Minibinder variants against TsaE

The binder covered an exposed strand of its target, the loops at either end, and a neighbouring helical patch where leucine and alanine sat among glutamates. The target was the tRNA threonylcarbamoyladenosine biosynthesis protein TsaE from Verrucomicrobiota.

Target sequence: MTERIKSVEEMMELGAAAARVAEAGAVIGLVGDLGAGKTHWVKGFVAEMGCIAEVTSPTFGLVHEYRGGRLPVSHFDFYRLGSAEELVALGWDEYLEDGGVIVAEWADKFSSLMPPETRWNYFKIDADGVRIVSDRPIS

Starting binder, 69 residues: GRLRLLAAFREVLRHARPYLDKHEIYVRVELNPERGFQFYLDKDNPEVRRQIVEFIEREYPDEPLLKLN

This is the structural model for those sequences.
């Protein structure tokens, strides 16, 4: 499935739709370049979960925990991690076992650490500046 | 190095988790190129802050890059 996203509001709604069907223990991978909409997608996801929290810039963010909603959400950004060993040292295995929901930006950076049941979302900006989101890699 | 800091942060979170859950406090973690490893609580709570700071001072007294903001 591939969606063309024309606004921030549409991107947030796509994230919200994913939150409505997410189950305990879900792992969601977000892949795409800076500015392609990953963080807006997360904002919609977290808001739909009912978490009261500010979703901030991922520039320096590593992990942000959101609680108080339907399911706890752990939002990772792998951009600044230098190795898979650093993700392991942070406690990745414990987050996977926690039973909440994991949403990881730049998730393909350590794809070998992502479970096989990971729900992948691929983000791209096309030549006209339109955001595209797909459940399959975008060429 | 960074691996030791990340592992230390993991232990701090393990210690803090009951207090964070009790007060419904969320954690945000940053890896800042100039200031190193930074973590923040979304609410100011003196008991939670004290529990975290005391644990860091006890278990990691010589680690200046491990601090609660």
């Amino acid at each position: 499935m591939t969606e063309r996203i024309k606004s921030v509001e549409e991107m947030m709604e796509l994230g919200a739709a994913a939150a409505r069907v997410a189950e305990a223990g879900a792992v969601i991978g977000l892949v795409g370049d800076l500015g392609a909409g990953k963080t807006h997608w997360v904002k919609g996801f977290v808001a739909e979960m009912g978490c009261i929290a500010e979703v901030t810039s991922p520039t320096f963010g590593l992990v942000h925990e959101y609680r108080g909603g339907r399911l706890p959400v752990s939002h990772f950004d792998f951009y600044r991690l230098g190795s898979a060993e650093e993700l392991v040292a942070l406690g990745w295995d414990e987050y996977l076992e926690d039973g909440g929901v994991i949403v990881a930006e730049w998730a393909d950076k350590f794809s070998s650490l992502m479970p096989p049941e990971t729900r992948w979302n691929y983000f791209k900006i096309d030549a006209d500046g339109v955001r595209i989101v797909s459940d399959r890699p975008i060429s | 190095g960074r691996l030791r800091l990340l592992a230390a942060f993991r232990e701090v979170l393990r210690h803090a988790r009951p207090y964070l859950d009790k007060h419904e406090i969320y954690v945000r973690v940053e890896l800042n190129p100039e200031r190193g490893f930074q973590f923040y609580l979304d609410k100011d709570n003196p008991e939670v802050r004290r529990q975290i700071v005391e644990f860091i001072e006890r278990e990691y007294p010589d680690e200046p890059l491990l601090k609660l903001n």

All structures and binding effects here came from computation, not experiment. The binder's first strand paired with the target backbone between Phe60 and Glu65, while its first helix lay across target Glu86, Ala89 and Leu90. Each mutant was made from the working design, the best one up to that point. Below, residues belong to the binder unless marked as the target's.

The first mutant carried Leu6Ile, and predicted affinity was maintained. In the first helix, Leu6 had rested against target Glu86 and Ala89. Isoleucine, similarly sized and equally hydrophobic, kept both contacts and also reached target Leu90, without evident benefit. Leu6 stayed.

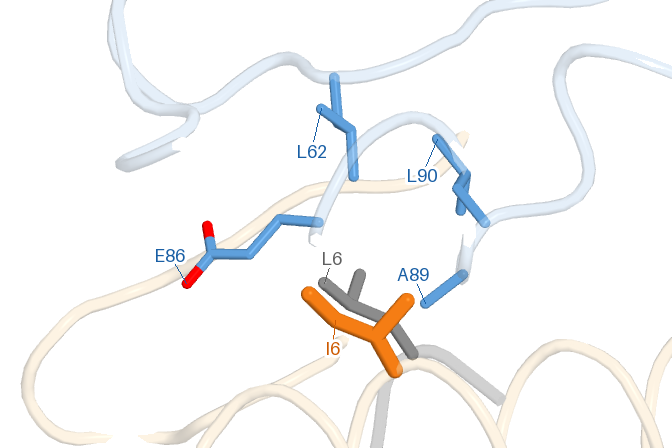
Leu6Ile, with the old side chain gray, the new one orange, and target Leu62, Glu86, Ala89 and Leu90 blue. Only one of the repeated predictions is pictured each time, with dashes for its possible hydrogen bonds; the description keeps to bonds found in a majority of the models.

Consider Arg2Val with Leu3Glu, which greatly worsened predicted binding. At the start of the helix, Arg2 had formed a salt bridge with target Glu86 and a hydrogen bond to the backbone of target Arg80, while Leu3 lay against target Glu85 and Glu86. The mutant could not be placed reliably and was dropped. Removing a positive charge and adding a negative one probably suited this acidic patch poorly.

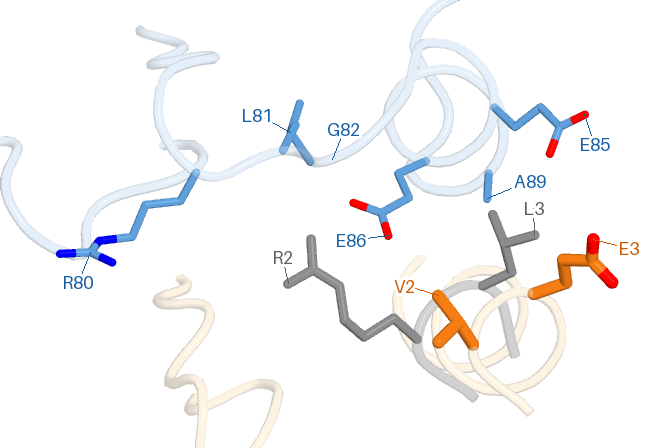
Arg2Val and Leu3Glu laid onto the earlier design's pose, near target Arg80, Glu85 and Glu86.

Together, Asp21Arg, Val27Ile and Asn32His made the design bind better in the prediction. Helix residue 21, previously without a steady partner, gained a salt bridge to target Asp98 but sat near the like charge of target Arg67. Ile27 kept the strand's backbone bond and packing with target Glu65. In the following loop, His32 settled against target Phe60, which asparagine had only grazed. Their contributions could not be separated, and all three entered the working design.

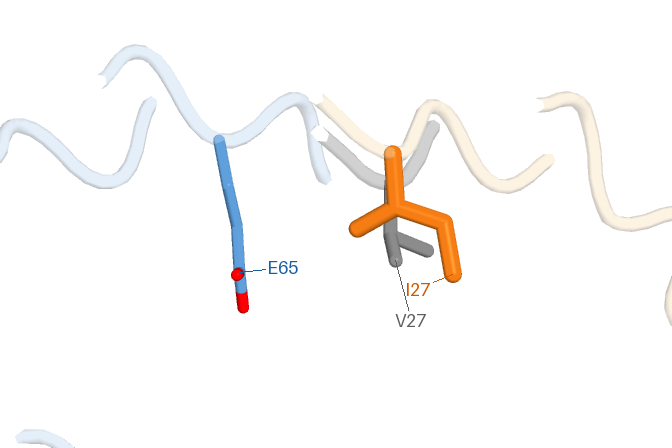
Val27Ile beside target Glu65.

With Arg28His, computed affinity held level. Both side chains lay against target His64 from the first strand, suggesting that this contact did not need arginine's length or charge. Arg28 was retained.

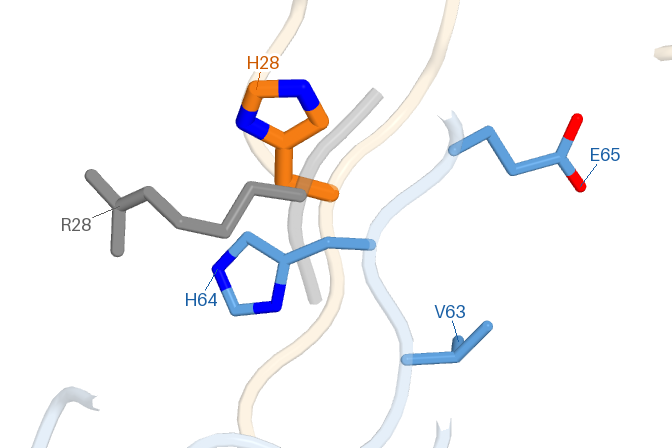
Arg28His beside target Val63, His64 and Glu65.

Next came Arg14Lys with Val29Trp, which sharply weakened modelled binding. On the helix, lysine lost the salt bridge that Arg14 had made with target Glu94. Trp29 kept the backbone bonds to target Leu62 and Val63, but Ile27 lost its backbone bond to target Glu65, and Glu30 left target Phe60. The bulky ring may have disturbed the strand pairing, though the lost salt bridge could also have mattered. Neither edit was kept.

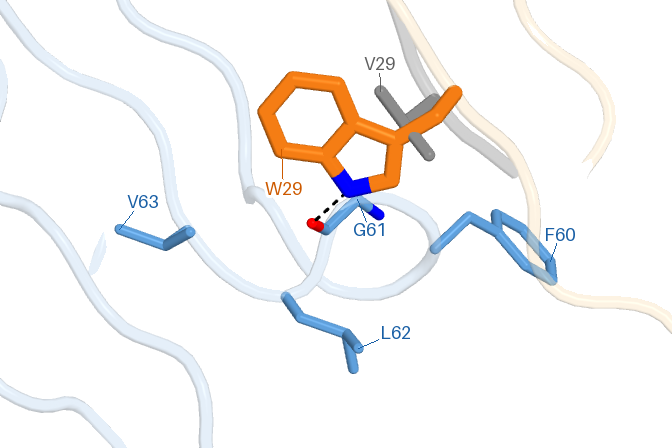
Val29Trp, with the old binder laid onto the new pose, beside target Phe60 through Val63.

Phe9Ala gave a design predicted to bind far better, and it was carried forward. The phenylalanine had pressed on target Leu90 from the helix, whereas alanine hardly reached it. Elsewhere, Arg17 gained a hydrogen bond to target Tyr95, Tyr26 met target Cys51, and Glu30 met target Pro58. Salt bridges were lost from Arg10 to target Asp93 and Glu94, and from Arg21 to target Asp98. The ring may have crowded the interface, so that removing it let the binder settle differently.

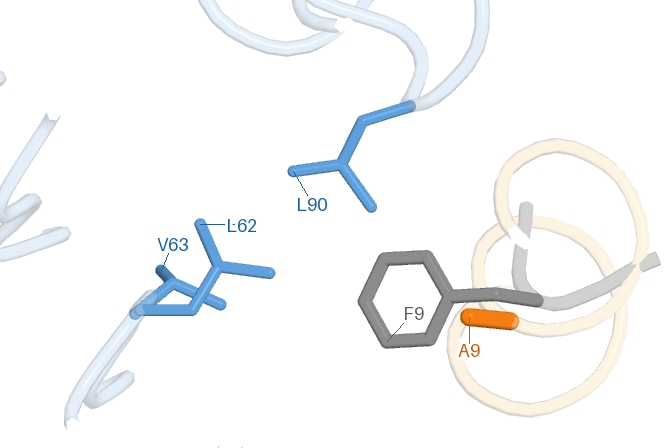
Phe9Ala near target Leu62, Val63 and Leu90.

For Arg21Asp with Tyr26Ser, predicted affinity improved greatly. Restoring aspartate replaced a like charge beside target Arg67 with a salt bridge. In the loop, Tyr26 had spread over target Cys51, Ile52, Ala53, Tyr66 and Arg67, bonding to the backbone of target Ile52 and Arg67. The small serine instead hydrogen-bonded to the backbone of target Glu65 and Arg67. Leu20, Glu24 and Asp42 gained contacts with target Arg67, Gly68 and Ala53, respectively. Less repulsion and a closer fit were both plausible causes, and both edits joined the working design.

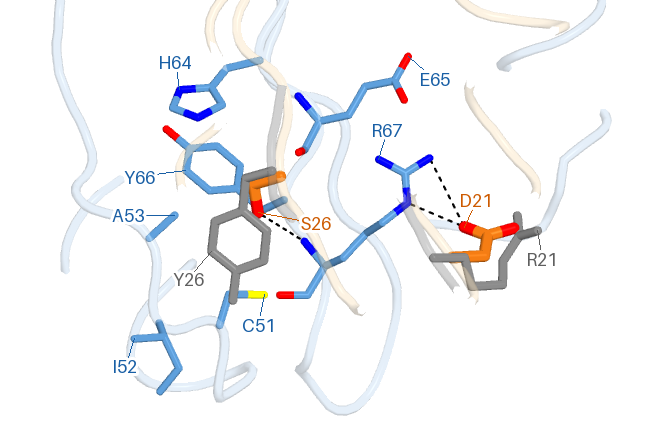
Tyr26Ser and Arg21Asp near target Cys51 through Ala53 and His64 through Arg67.

Consider Ala7Glu, Ile25Val and Arg58Glu, which left expected binding about the same. Before and after, helix position 7 only brushed target Ala89, loop position 25 only brushed target Arg67, and position 58 in the second helix had no steady partner. Arg2 gained packing against target Glu86, while Leu20 left target Arg67. These peripheral edits were not adopted.

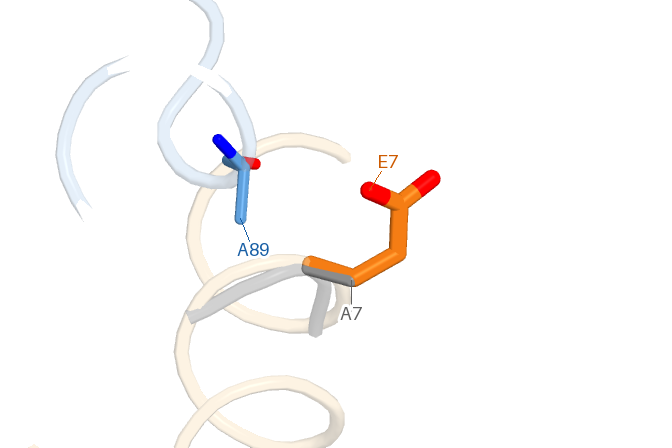
Ala7Glu beside target Ala89.

Asp21Asn with His32Arg made little difference to computed binding. Asparagine replaced the salt bridge to target Arg67 with a hydrogen bond, and Arg32 lay against target Phe60 as histidine had. A negative charge at position 21 therefore seemed dispensable. The working design was unchanged.

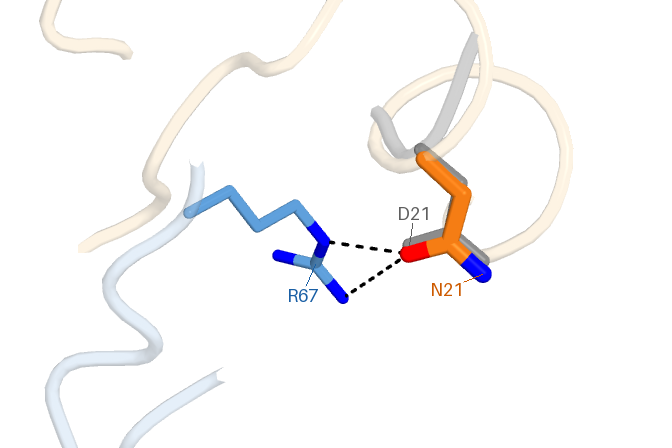
Asp21Asn beside target Arg67.

With Val29Phe, predicted affinity worsened. Valine had packed against target Val63. The ring preserved the backbone bonds and also reached target Leu62 and Leu90, while Glu30 met target Gly61, but Leu6 lost target Ala89. Extra bulk here may have nudged the helix out of place despite the added contacts. Val29 stayed.

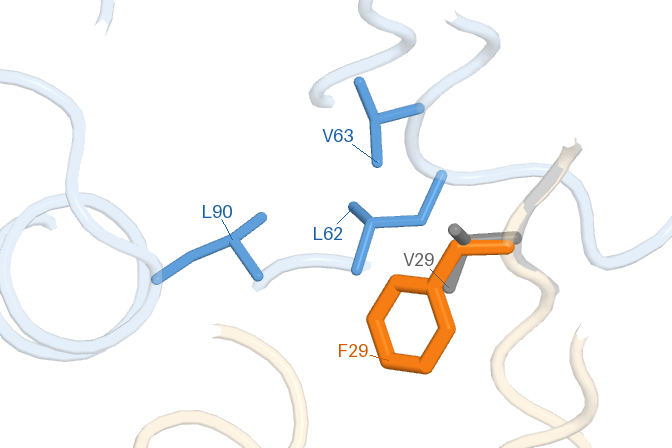
Val29Phe among target Leu62, Val63 and Leu90.

Then came Arg10Lys with Ile25Val, which left modelled binding much as it was. Lys10 preserved the helix's packing against target Leu90 and Gly91 and added a salt bridge to target Glu94, while position 25 still only skimmed target Arg67. Arg17 gained a hydrogen bond to target Tyr95, and Leu20 lost target Arg67. The new polar contacts brought no net gain, and neither edit was kept.

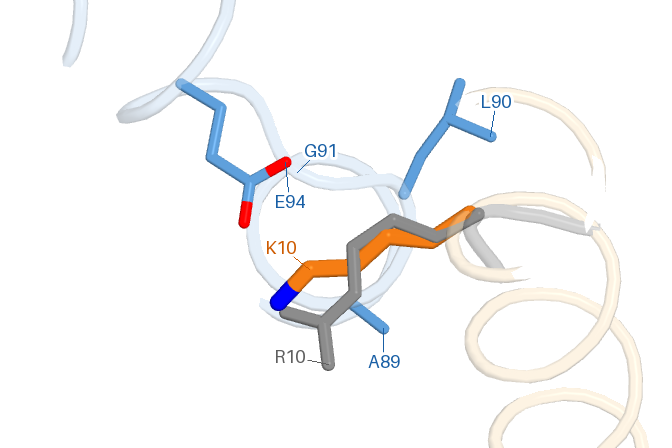
Arg10Lys near target Ala89, Leu90, Gly91 and Glu94.

Asp21Glu with Ile25Val gave a mutant expected to bind about as well as the working design. The longer glutamate rested against target Arg67 without aspartate's salt bridge, again suggesting that the bridge was optional. Position 25 remained marginal, and both edits were set aside.

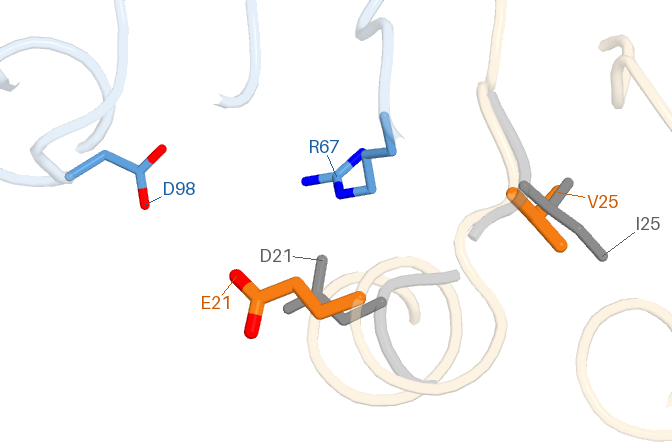
Asp21Glu and Ile25Val with target Arg67 and Asp98.

For Leu6Asn, Ile25Trp and Val29His, computed affinity fell steeply, and no reliable bound arrangement emerged. Leu6 had covered target Glu86, Ala89 and Leu90, Val29 had sat against target Val63, and Ile25 had scarcely met target Arg67. Polar side chains at two hydrophobic contacts were a likely cause, although the tryptophan could not be excluded. The mutant was dropped.

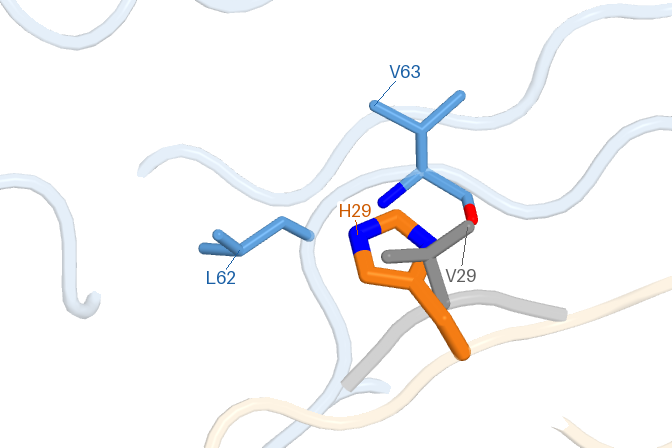
Val29His with target Leu62 and Val63.

Consider Arg10Val, Ile27Lys and Val29Leu, which made predicted binding far worse. Val10 kept target Leu90 but lost target Gly91, and Leu20 left target Arg67. The edited strand residues held their backbone bonds, with Lys27 adding a salt bridge to target Glu65 and Leu29 adding contact with target Leu62. The contacts did not readily explain so large a loss. None of the edits was retained.

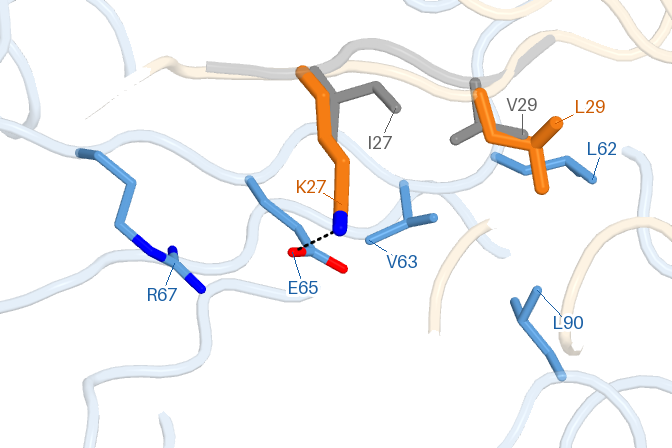
Val29Leu and Ile27Lys near target Leu62, Val63, Glu65, Arg67 and Leu90.

Leu6Phe, Arg17Glu and Leu20Pro made the design bind much more weakly in the prediction. Phe6 added contact with target Leu81. Glu17 turned repulsion from target Arg67 into a salt bridge but approached the like charge of target Glu65. Pro20 gave up leucine's contact with target Arg67, and Arg2, Asp21 and Glu24 lost their links to target Arg80, Arg67 and Gly68, respectively. Proline may have distorted the helix bearing all three edits, though its effect was not isolated. The working design stood.

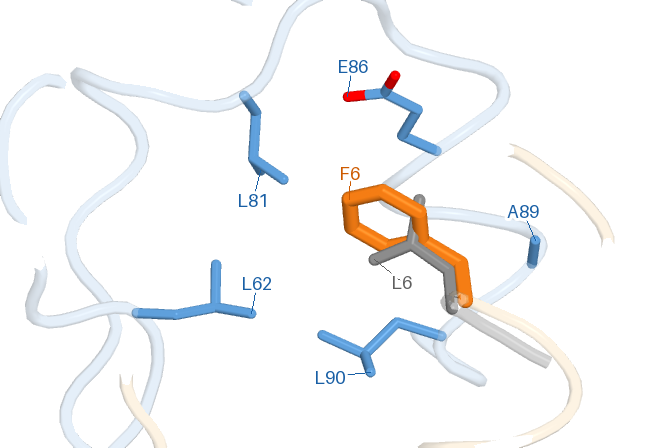
Leu6Phe among target Leu62, Leu81, Glu86, Ala89 and Leu90.

With Ala7Glu and Asp21Glu, modelled affinity was maintained. Glu7 leaned on target Ala89, which alanine had hardly reached, as Leu6 lost that contact. Glu21 again traded the salt bridge with target Arg67 for packing, and Arg2 gained packing against target Glu86. Neither edit was adopted.

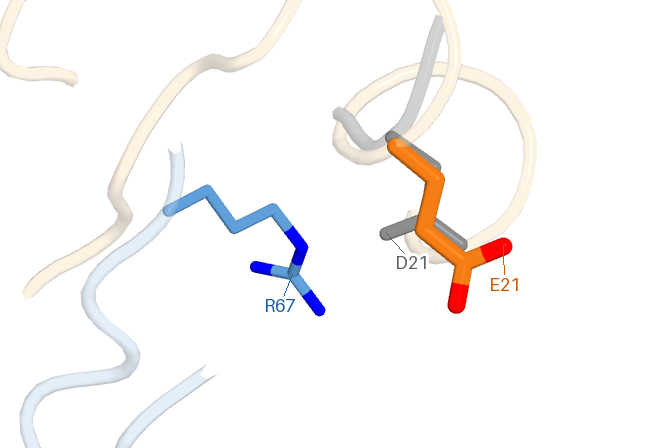
Asp21Glu beside target Arg67.

The best design overall was the one reached with Arg21Asp and Tyr26Ser. It differed from the start by Phe9Ala, Tyr26Ser, Val27Ile and Asn32His, and was predicted to bind far better, with a confidently modelled interface.

Final sequence: GRLRLLAAAREVLRHARPYLDKHEISIRVELHPERGFQFYLDKDNPEVRRQIVEFIEREYPDEPLLKLN

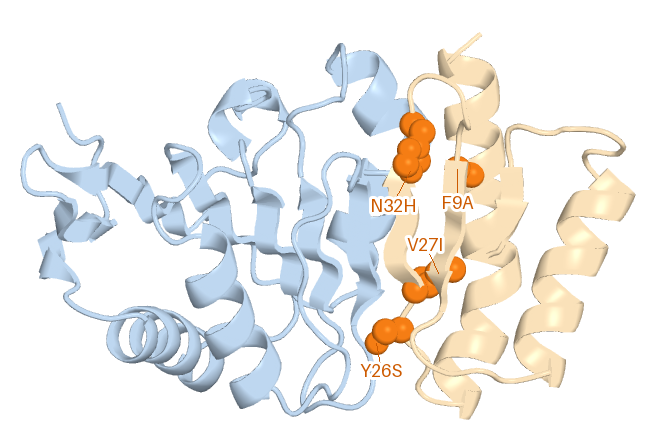
The final complex, with the target pale blue, the binder pale orange, and side chains that differ from the start as orange spheres.

The predictions favored a strand paired through positions 27, 29 and 31 with target Glu65, Val63, Leu62 and Phe60. Isoleucine suited position 27, and histidine or arginine at 32 covered target Phe60. Valine was preferred at 29, where every mutant with a larger residue fared worse, though only phenylalanine was tried alone. Along the helix, they favored Arg2 and Arg14 facing target Glu86 and Glu94, aliphatic side chains at 3 and 6, a small alanine at 9, and a long basic residue at 10. Near target Arg67, the best designs paired serine at 26 with an acidic or neutral polar residue at 21. The predictions argued most directly against aromatic bulk at 9 and 29 and, from combined edits, against added negative charge near target Glu85 and Glu86, positive charge at 21, and proline within the first helix.